Nanobody substitutions against the SecDF P1 head subdomain

Target, the SecDF P1 head subdomain domain-containing protein from Candidimonas: MATIVEFRLAQAQPANNLMPLPIGKRLFYYFPVPVLTGADLDWAVPRKTGQGQPFVHIKFNQKGAQRLAELTQRNKGRWLLITVNGNLEAGPRIGDPIDNGIIDMATNTDSEAARFAGELNGSVHRETSLR
Binder, a nanobody, as it stands at the outset: QVQLQESGGGLVQAGGSLRLSCAASGRTSSDSSMGWFRQAPGKEREFVATVGGDDGRTVYADFVKGRFTLSRDNAKNMVYLQMNSLKPEDTAVYYCGARDADYGDDIRVRSTYWGQGTQVTVSS

Where on the target is the site? It centers on the strand residues M19 to F28, a greasy run (L21, P22, I23, L27, F28) interrupted by G24 and the positive K25 and R26. Beside it lie W79, L81 and L88, then G91, P92 and R93, and a more polar edge at T107 and N108. SecDF helps bacteria export proteins across the membrane.

How are the effects known? Structures and binding outcomes alike are computed by a prediction model, not measured in a laboratory. At the outset, the model settles on no reliable placement for this nanobody, so its contacts are unknown. Each mutant is compared with the baseline, the best design so far.

1. What happens when I107S/R110L changes two residues of CDR3, the binder's long third loop? Neither I107 nor R110 has a dependable contact to lose. The mutant is predicted to bind worse than the baseline, which stays unchanged. S107 and L110 have no reliable placement either, so contacts cannot explain the result. Serine is smaller and more polar than isoleucine, but the two substitutions came together and neither can be singled out.

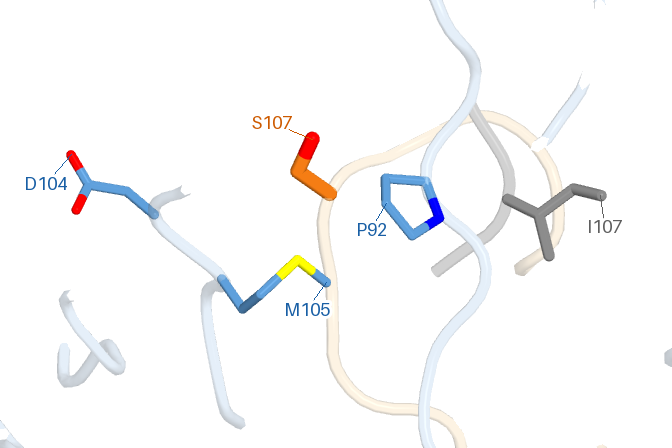
Close-up of I107S, with the old side chain in gray, the new one in orange and the target's P92, D104 and M105 in blue. Dashes in these pictures mark polar contacts in a single prediction; the description keeps to bonds found in a majority of the models.

2. Does Y103F/V109T, also in CDR3, suit the target? Y103 and V109 again start without trustworthy contacts. The pair is expected to be a weaker binder, and neither substitution is kept. F103 and T109 remain without a reliable placement. Y103F removes a hydroxyl and V109T adds one, but nothing here shows which matters.

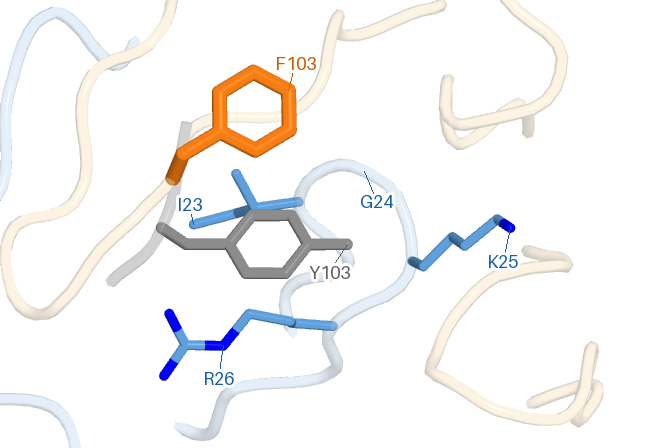
Close-up of Y103F, with the target's I23, G24, K25 and R26.

3. What if Y103F is instead paired with G52F, in CDR2? G52 has no side chain to offer, and neither old residue has a known contact. This mutant scores far above the baseline and replaces it, so F52 and F103 are carried forward. The model now places the binder with confidence: F52 packs against the target's P22, K25, R26 and L27, while F103 lies against I23, R26 and F28. Two aromatic rings probably suit this greasy strand. Y103F did not help alongside V109T, but that does not prove that G52F does all the work.

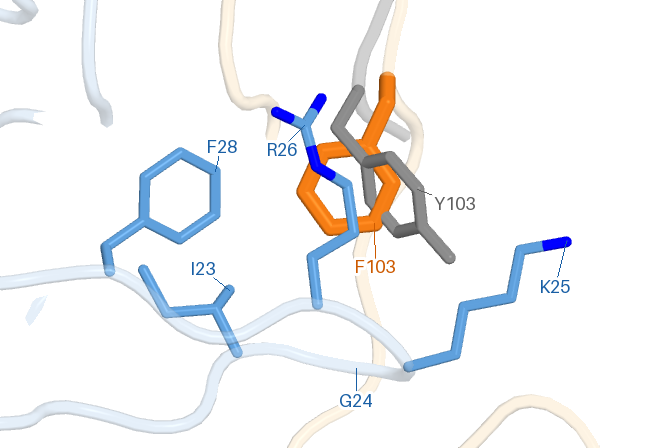
Close-up of Y103F, with the target's I23, G24, K25, R26 and F28.

4. How does CDR1 respond to D31N/S33N? D31 pairs backbone to backbone with the target's K25. S33 does the same with G24, and its side chain also hydrogen-bonds to G24's backbone. The double mutant is predicted to bind better, and it becomes the baseline. All those hydrogen bonds remain, and N33 now also rests against P22, perhaps because asparagine is larger than serine. Elsewhere, F37 gains contact with L21, and R57 hydrogen-bonds to K25's backbone. The separate shares of N31 and N33 are unresolved.

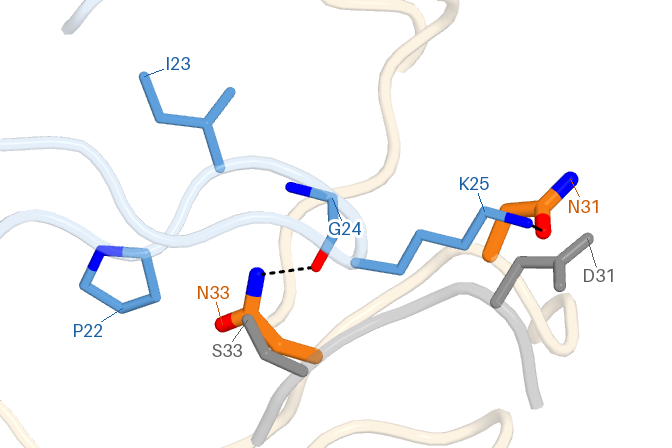
Close-up of S33N and D31N, with the target's P22, I23, G24 and K25.

5. Can T58I matter, when T58 in CDR2 has no lasting contact with the target? The predicted effect is positive, and I58 joins the baseline. Yet I58 does not touch the target either. The visible change is at a distance: the side chain of R108, in CDR3, now hydrogen-bonds to the backbone of T107 and to N108. Any benefit is therefore probably indirect, and the contacts do not show how it arises.

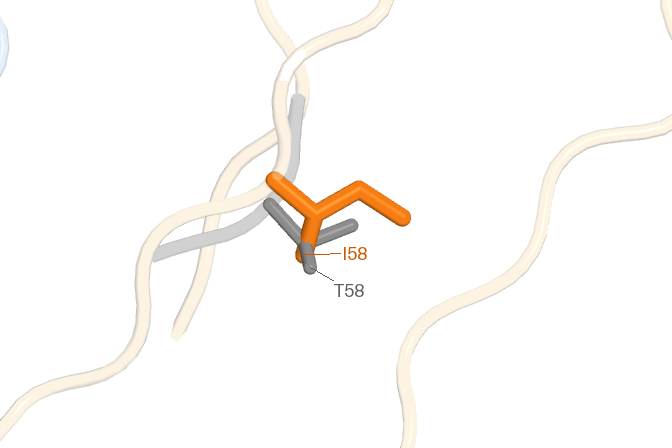
Close-up of T58I, where no target residue is near enough to be drawn.

6. What does one extra carbon do in D100E? D100, in CDR3, only grazes the target's G24. The substitution is predicted to be tolerated, with binding about level, and the baseline keeps D100. E100 grazes G24 just as lightly. The R108 hydrogen bonds to T107 and N108 disappear from the model, though the prediction hardly moves. Keeping the negative charge at the edge of the contact may explain the small effect.

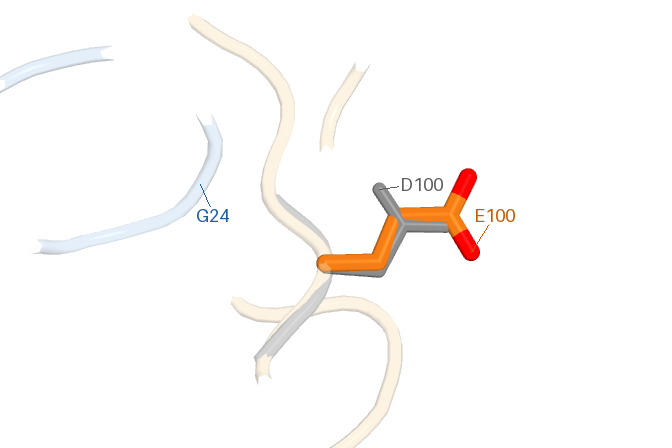
Close-up of D100E, with the target's G24.

7. What follows from F52Y/R108N? F52 packs against the target's P22, G24, K25, R26 and L27, and R108 hydrogen-bonds to the backbone of T107 and to N108. The mutant scores far below the baseline, which is retained. The model no longer finds a dependable placement, so no new contacts can be read. Tyrosine adds a polar hydroxyl and asparagine is shorter than arginine; either change, or both, could be responsible.

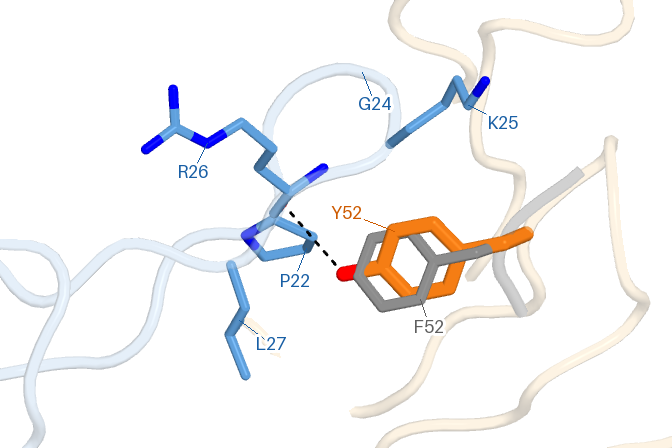
Close-up of F52Y, with the target's P22, G24, K25, R26 and L27.

8. Is asparagine needed at both CDR1 positions, or will N31D/N33M serve? N31 pairs backbone to backbone with K25. N33 touches P22 and hydrogen-bonds to G24 through both backbone and side chain. The predicted effect is neutral, and the baseline stands. D31 keeps its backbone pairing. M33 rests on P22 and G24 and keeps the backbone bond, but loses the side-chain one. Methionine's greasy bulk may make up for that loss, although small contacts made by F37, A101 and R108 also vanish.

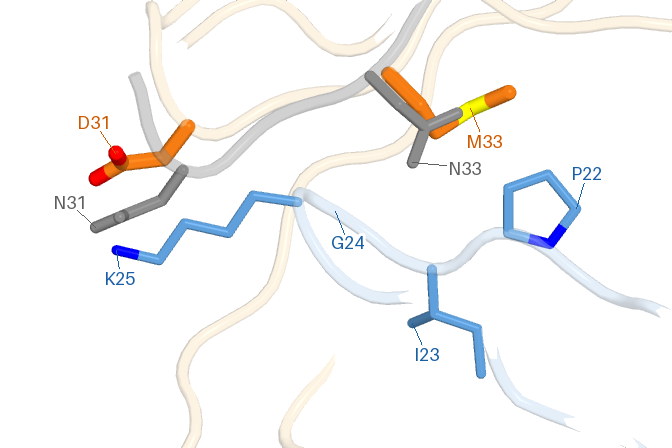
Close-up of N33M and N31D, with the target's P22, I23, G24 and K25.

9. Can CDR3 accept D100Q/I107P? D100 merely grazes G24, whereas I107 is well buried: it packs against I23, F28, W79 and G91, and pairs with G91 backbone to backbone. The double mutant is expected to be a much weaker binder, so the baseline is unchanged. Neither new residue has a reliable placement. Proline's rigid ring may not suit a stretch of backbone that pairs with the target, though D100Q was not tested apart from it.

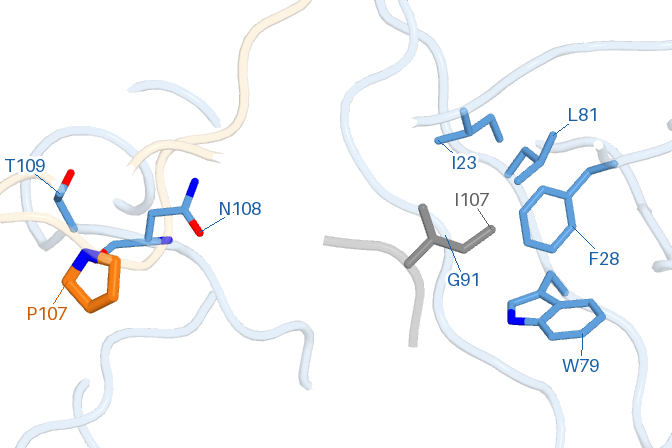
Close-up of I107P, with the target's I23, F28, W79, L81, G91, N108 and T109.

10. Would tyrosines do the work of the two phenylalanines, as in F52Y/F103Y? F52 covers P22, G24, K25, R26 and L27; F103 covers I23, R26 and F28. Together the substitutions are predicted to be severely damaging, and both phenylalanines stay. Y52 loses L27 but hydrogen-bonds to R26's backbone. Y103 moves off I23 and F28, touching G24, K25 and R26 and bonding to K25's backbone. The likely reason is that the added polar groups do not repay the lost greasy contact.

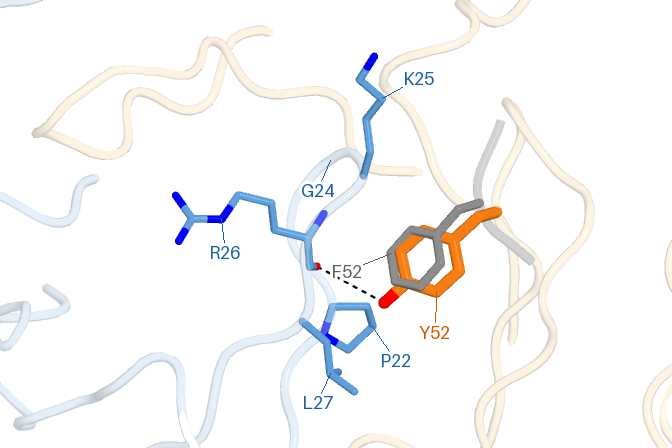
Close-up of F52Y, with the target's P22, G24, K25, R26 and L27.

11. Does a longer acid help in D54E? D54, in CDR2, lies against the target's K25. The mutant is predicted to bind worse, and the baseline keeps D54. E54 does form a salt bridge with K25, the attraction its charge would suggest. R108, however, loses its hydrogen bond to T107's backbone. The local contacts do not explain the decline; they show only that a modelled salt bridge need not bring a gain.

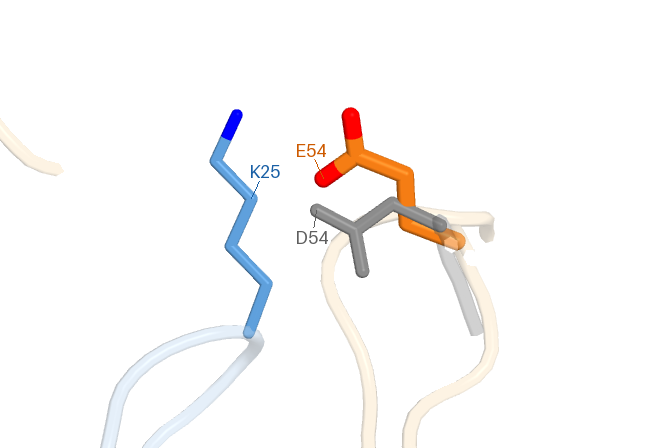
Close-up of D54E, with the target's K25.

12. How much rests on R108, tested alone as R108A? Its side chain hydrogen-bonds to T107's backbone and to N108. This single substitution scores far below the baseline, so R108 remains. A108 has no lasting contact with the target. Alanine is too short and too plain to replace those hydrogen bonds, which is the probable reason.

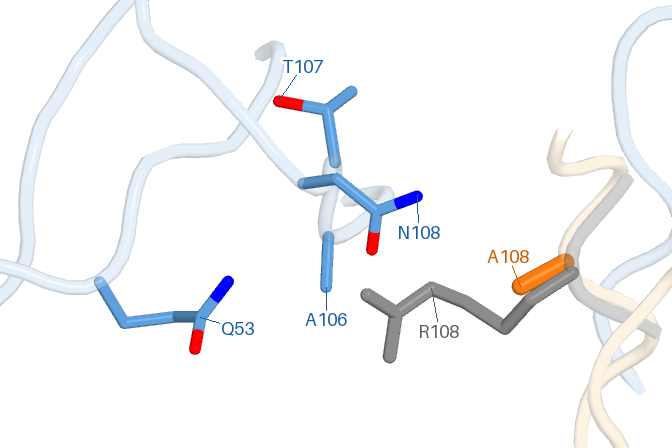
Close-up of R108A, with the target's Q53, A106, T107 and N108.

13. What does asparagine do at both positions in F52N/R108N? F52 spreads over P22, G24, K25, R26 and L27, and R108 holds T107 and N108. Binding is predicted to be far worse, and the baseline does not change. N52 is left with a hydrogen bond to G24's backbone, and N108 just brushes M105 and A106. A small polar side chain probably cannot replace the ring at 52, while the loss of R108 is already costly by itself.

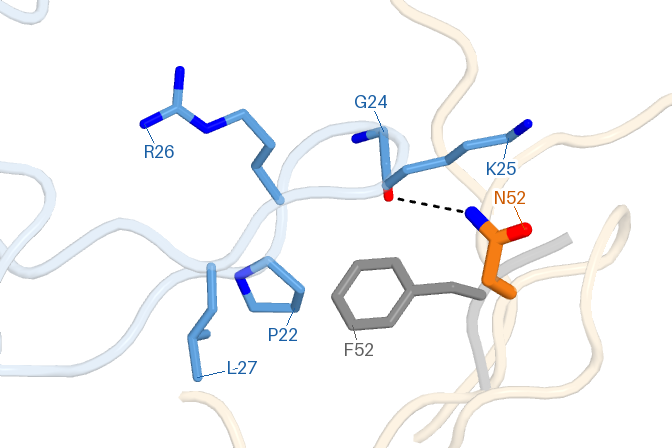
Close-up of F52N, with the target's P22, G24, K25, R26 and L27.

14. Is there room for more bulk in N31Y/V59I? N31 pairs with K25 through its backbone, and V59, in CDR2, packs against L27. The predicted effect is strongly negative, and neither substitution is kept. I59 still packs against L27, but Y31 has no lasting contact, and N33 loses both P22 and its backbone pairing with G24. That pattern points to tyrosine's bulk disturbing CDR1, though the two substitutions were never separated.

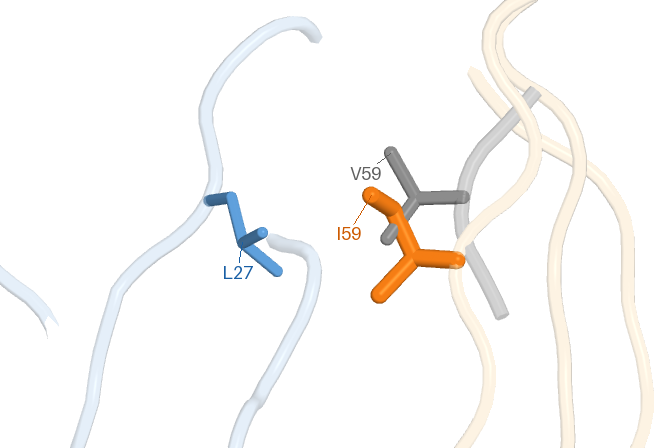
Close-up of V59I, with the target's L27.

15. What if a charge gives way to a greasy side chain in R99I/D100E? R99, in CDR3, hydrogen-bonds to P22's backbone and packs against I23 and L88; D100 grazes G24. The mutant is predicted to bind better and becomes the baseline, carrying I99 and E100. I99 packs against L21, I23 and L88 and pairs with G24 backbone to backbone, while E100 still only grazes G24. Isoleucine probably suits these greasy neighbors better than arginine. Since D100E alone was neutral, the gain points toward R99I without proving it.

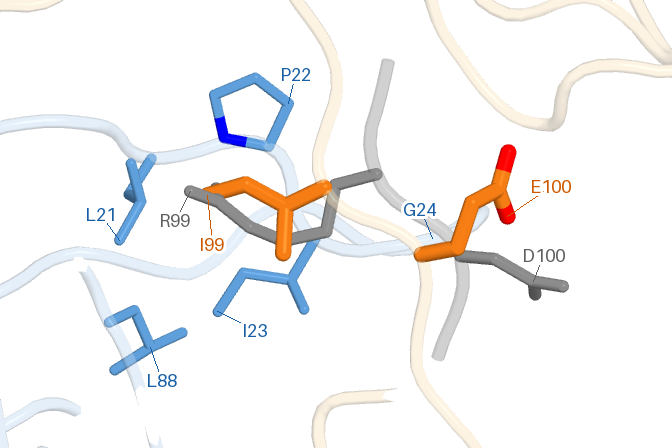
Close-up of R99I and D100E, with the target's L21, P22, I23, G24 and L88.

16. Can both acids be lengthened in D54E/D102E? D54 lies against K25, and D102, in CDR3, hydrogen-bonds to N108. The pair is predicted to be tolerated, with no real change, and the baseline keeps both aspartates. E54 again forms a salt bridge with K25, while E102 only skims N108. One contact strengthens as another fades, which may be why the prediction stays level.

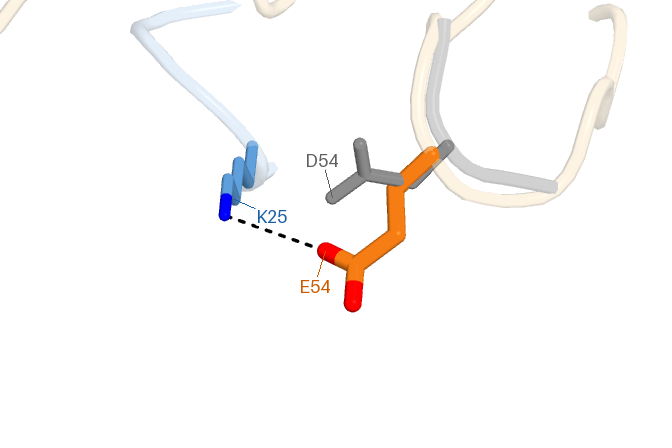
Close-up of D54E, with the target's K25.

17. Does a larger ring fill the pocket better in F52Y/I107F? F52 packs against P22, K25 and R26. I107 packs against I23, F28, W79 and G91 and pairs with G91's backbone. The mutant is expected to be a weaker binder, and the baseline holds. F107 keeps that pairing and reaches further, to L81, L88 and A90, while Y52 loses P22 and bonds to R26's backbone. Contacts elsewhere disappear, including R45 with N87 and I99 with I23. Extra bulk may disturb its surroundings, but Y52 could equally be at fault.

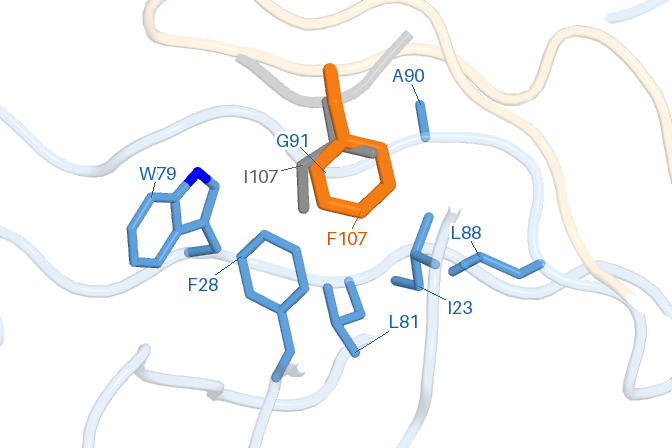
Close-up of I107F, with the target's I23, F28, W79, L81, L88, A90 and G91.

Which design is best overall? It is the baseline set by R99I/D100E, carrying D31N, S33N, G52F, T58I, R99I, D100E and Y103F. It is predicted to bind far better than the starting nanobody, with a confident placement: QVQLQESGGGLVQAGGSLRLSCAASGRTSSNSNMGWFRQAPGKEREFVATVFGDDGRIVYADFVKGRFTLSRDNAKNMVYLQMNSLKPEDTAVYYCGAIEADFGDDIRVRSTYWGQGTQVTVSS

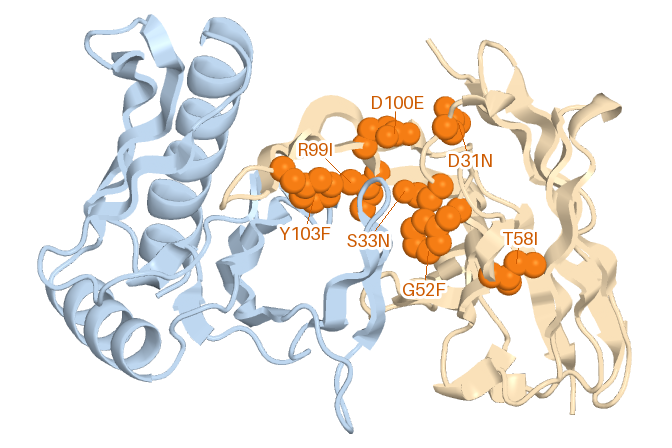
The whole final complex, with the target in pale blue, the binder in pale orange and the side chains that differ from the start as orange spheres.

What does this target want from a binder? The predictions favor a greasy center. Phenylalanine at 52 and 103 covers the strand around P22 to F28; every mutant with tyrosine or asparagine at 52 scores lower, though always alongside another substitution. Isoleucine at 107 suits the pocket formed by I23, F28, W79 and G91, where serine, proline and phenylalanine all came with lower predictions, again in pairs. Isoleucine at 99 appears to suit L21, I23 and L88.

Which polar features matter? Arginine at 108 has the clearest support, because alanine alone is predicted to be very damaging there. Its modelled partners shift, however, and in the final complex it packs against A106 and T107. Position 33 wants a side chain that reaches P22, and either asparagine or methionine seems to serve. At 54, an acid near K25 fits, but glutamate's salt bridge brings no predicted gain. Position 100 accepts aspartate or glutamate.

What is best avoided? The predictions disfavor trading greasy contact for isolated hydrogen bonds, shortening R108, and probably putting tyrosine at 31. They also caution against judging a substitution by its own contacts alone: I58 touches nothing, yet comes with a gain, and F107 touches more, yet comes with a loss. One possible weak point remains in the final complex, where the binder's E44 sits near the target's E6, and like charges repel.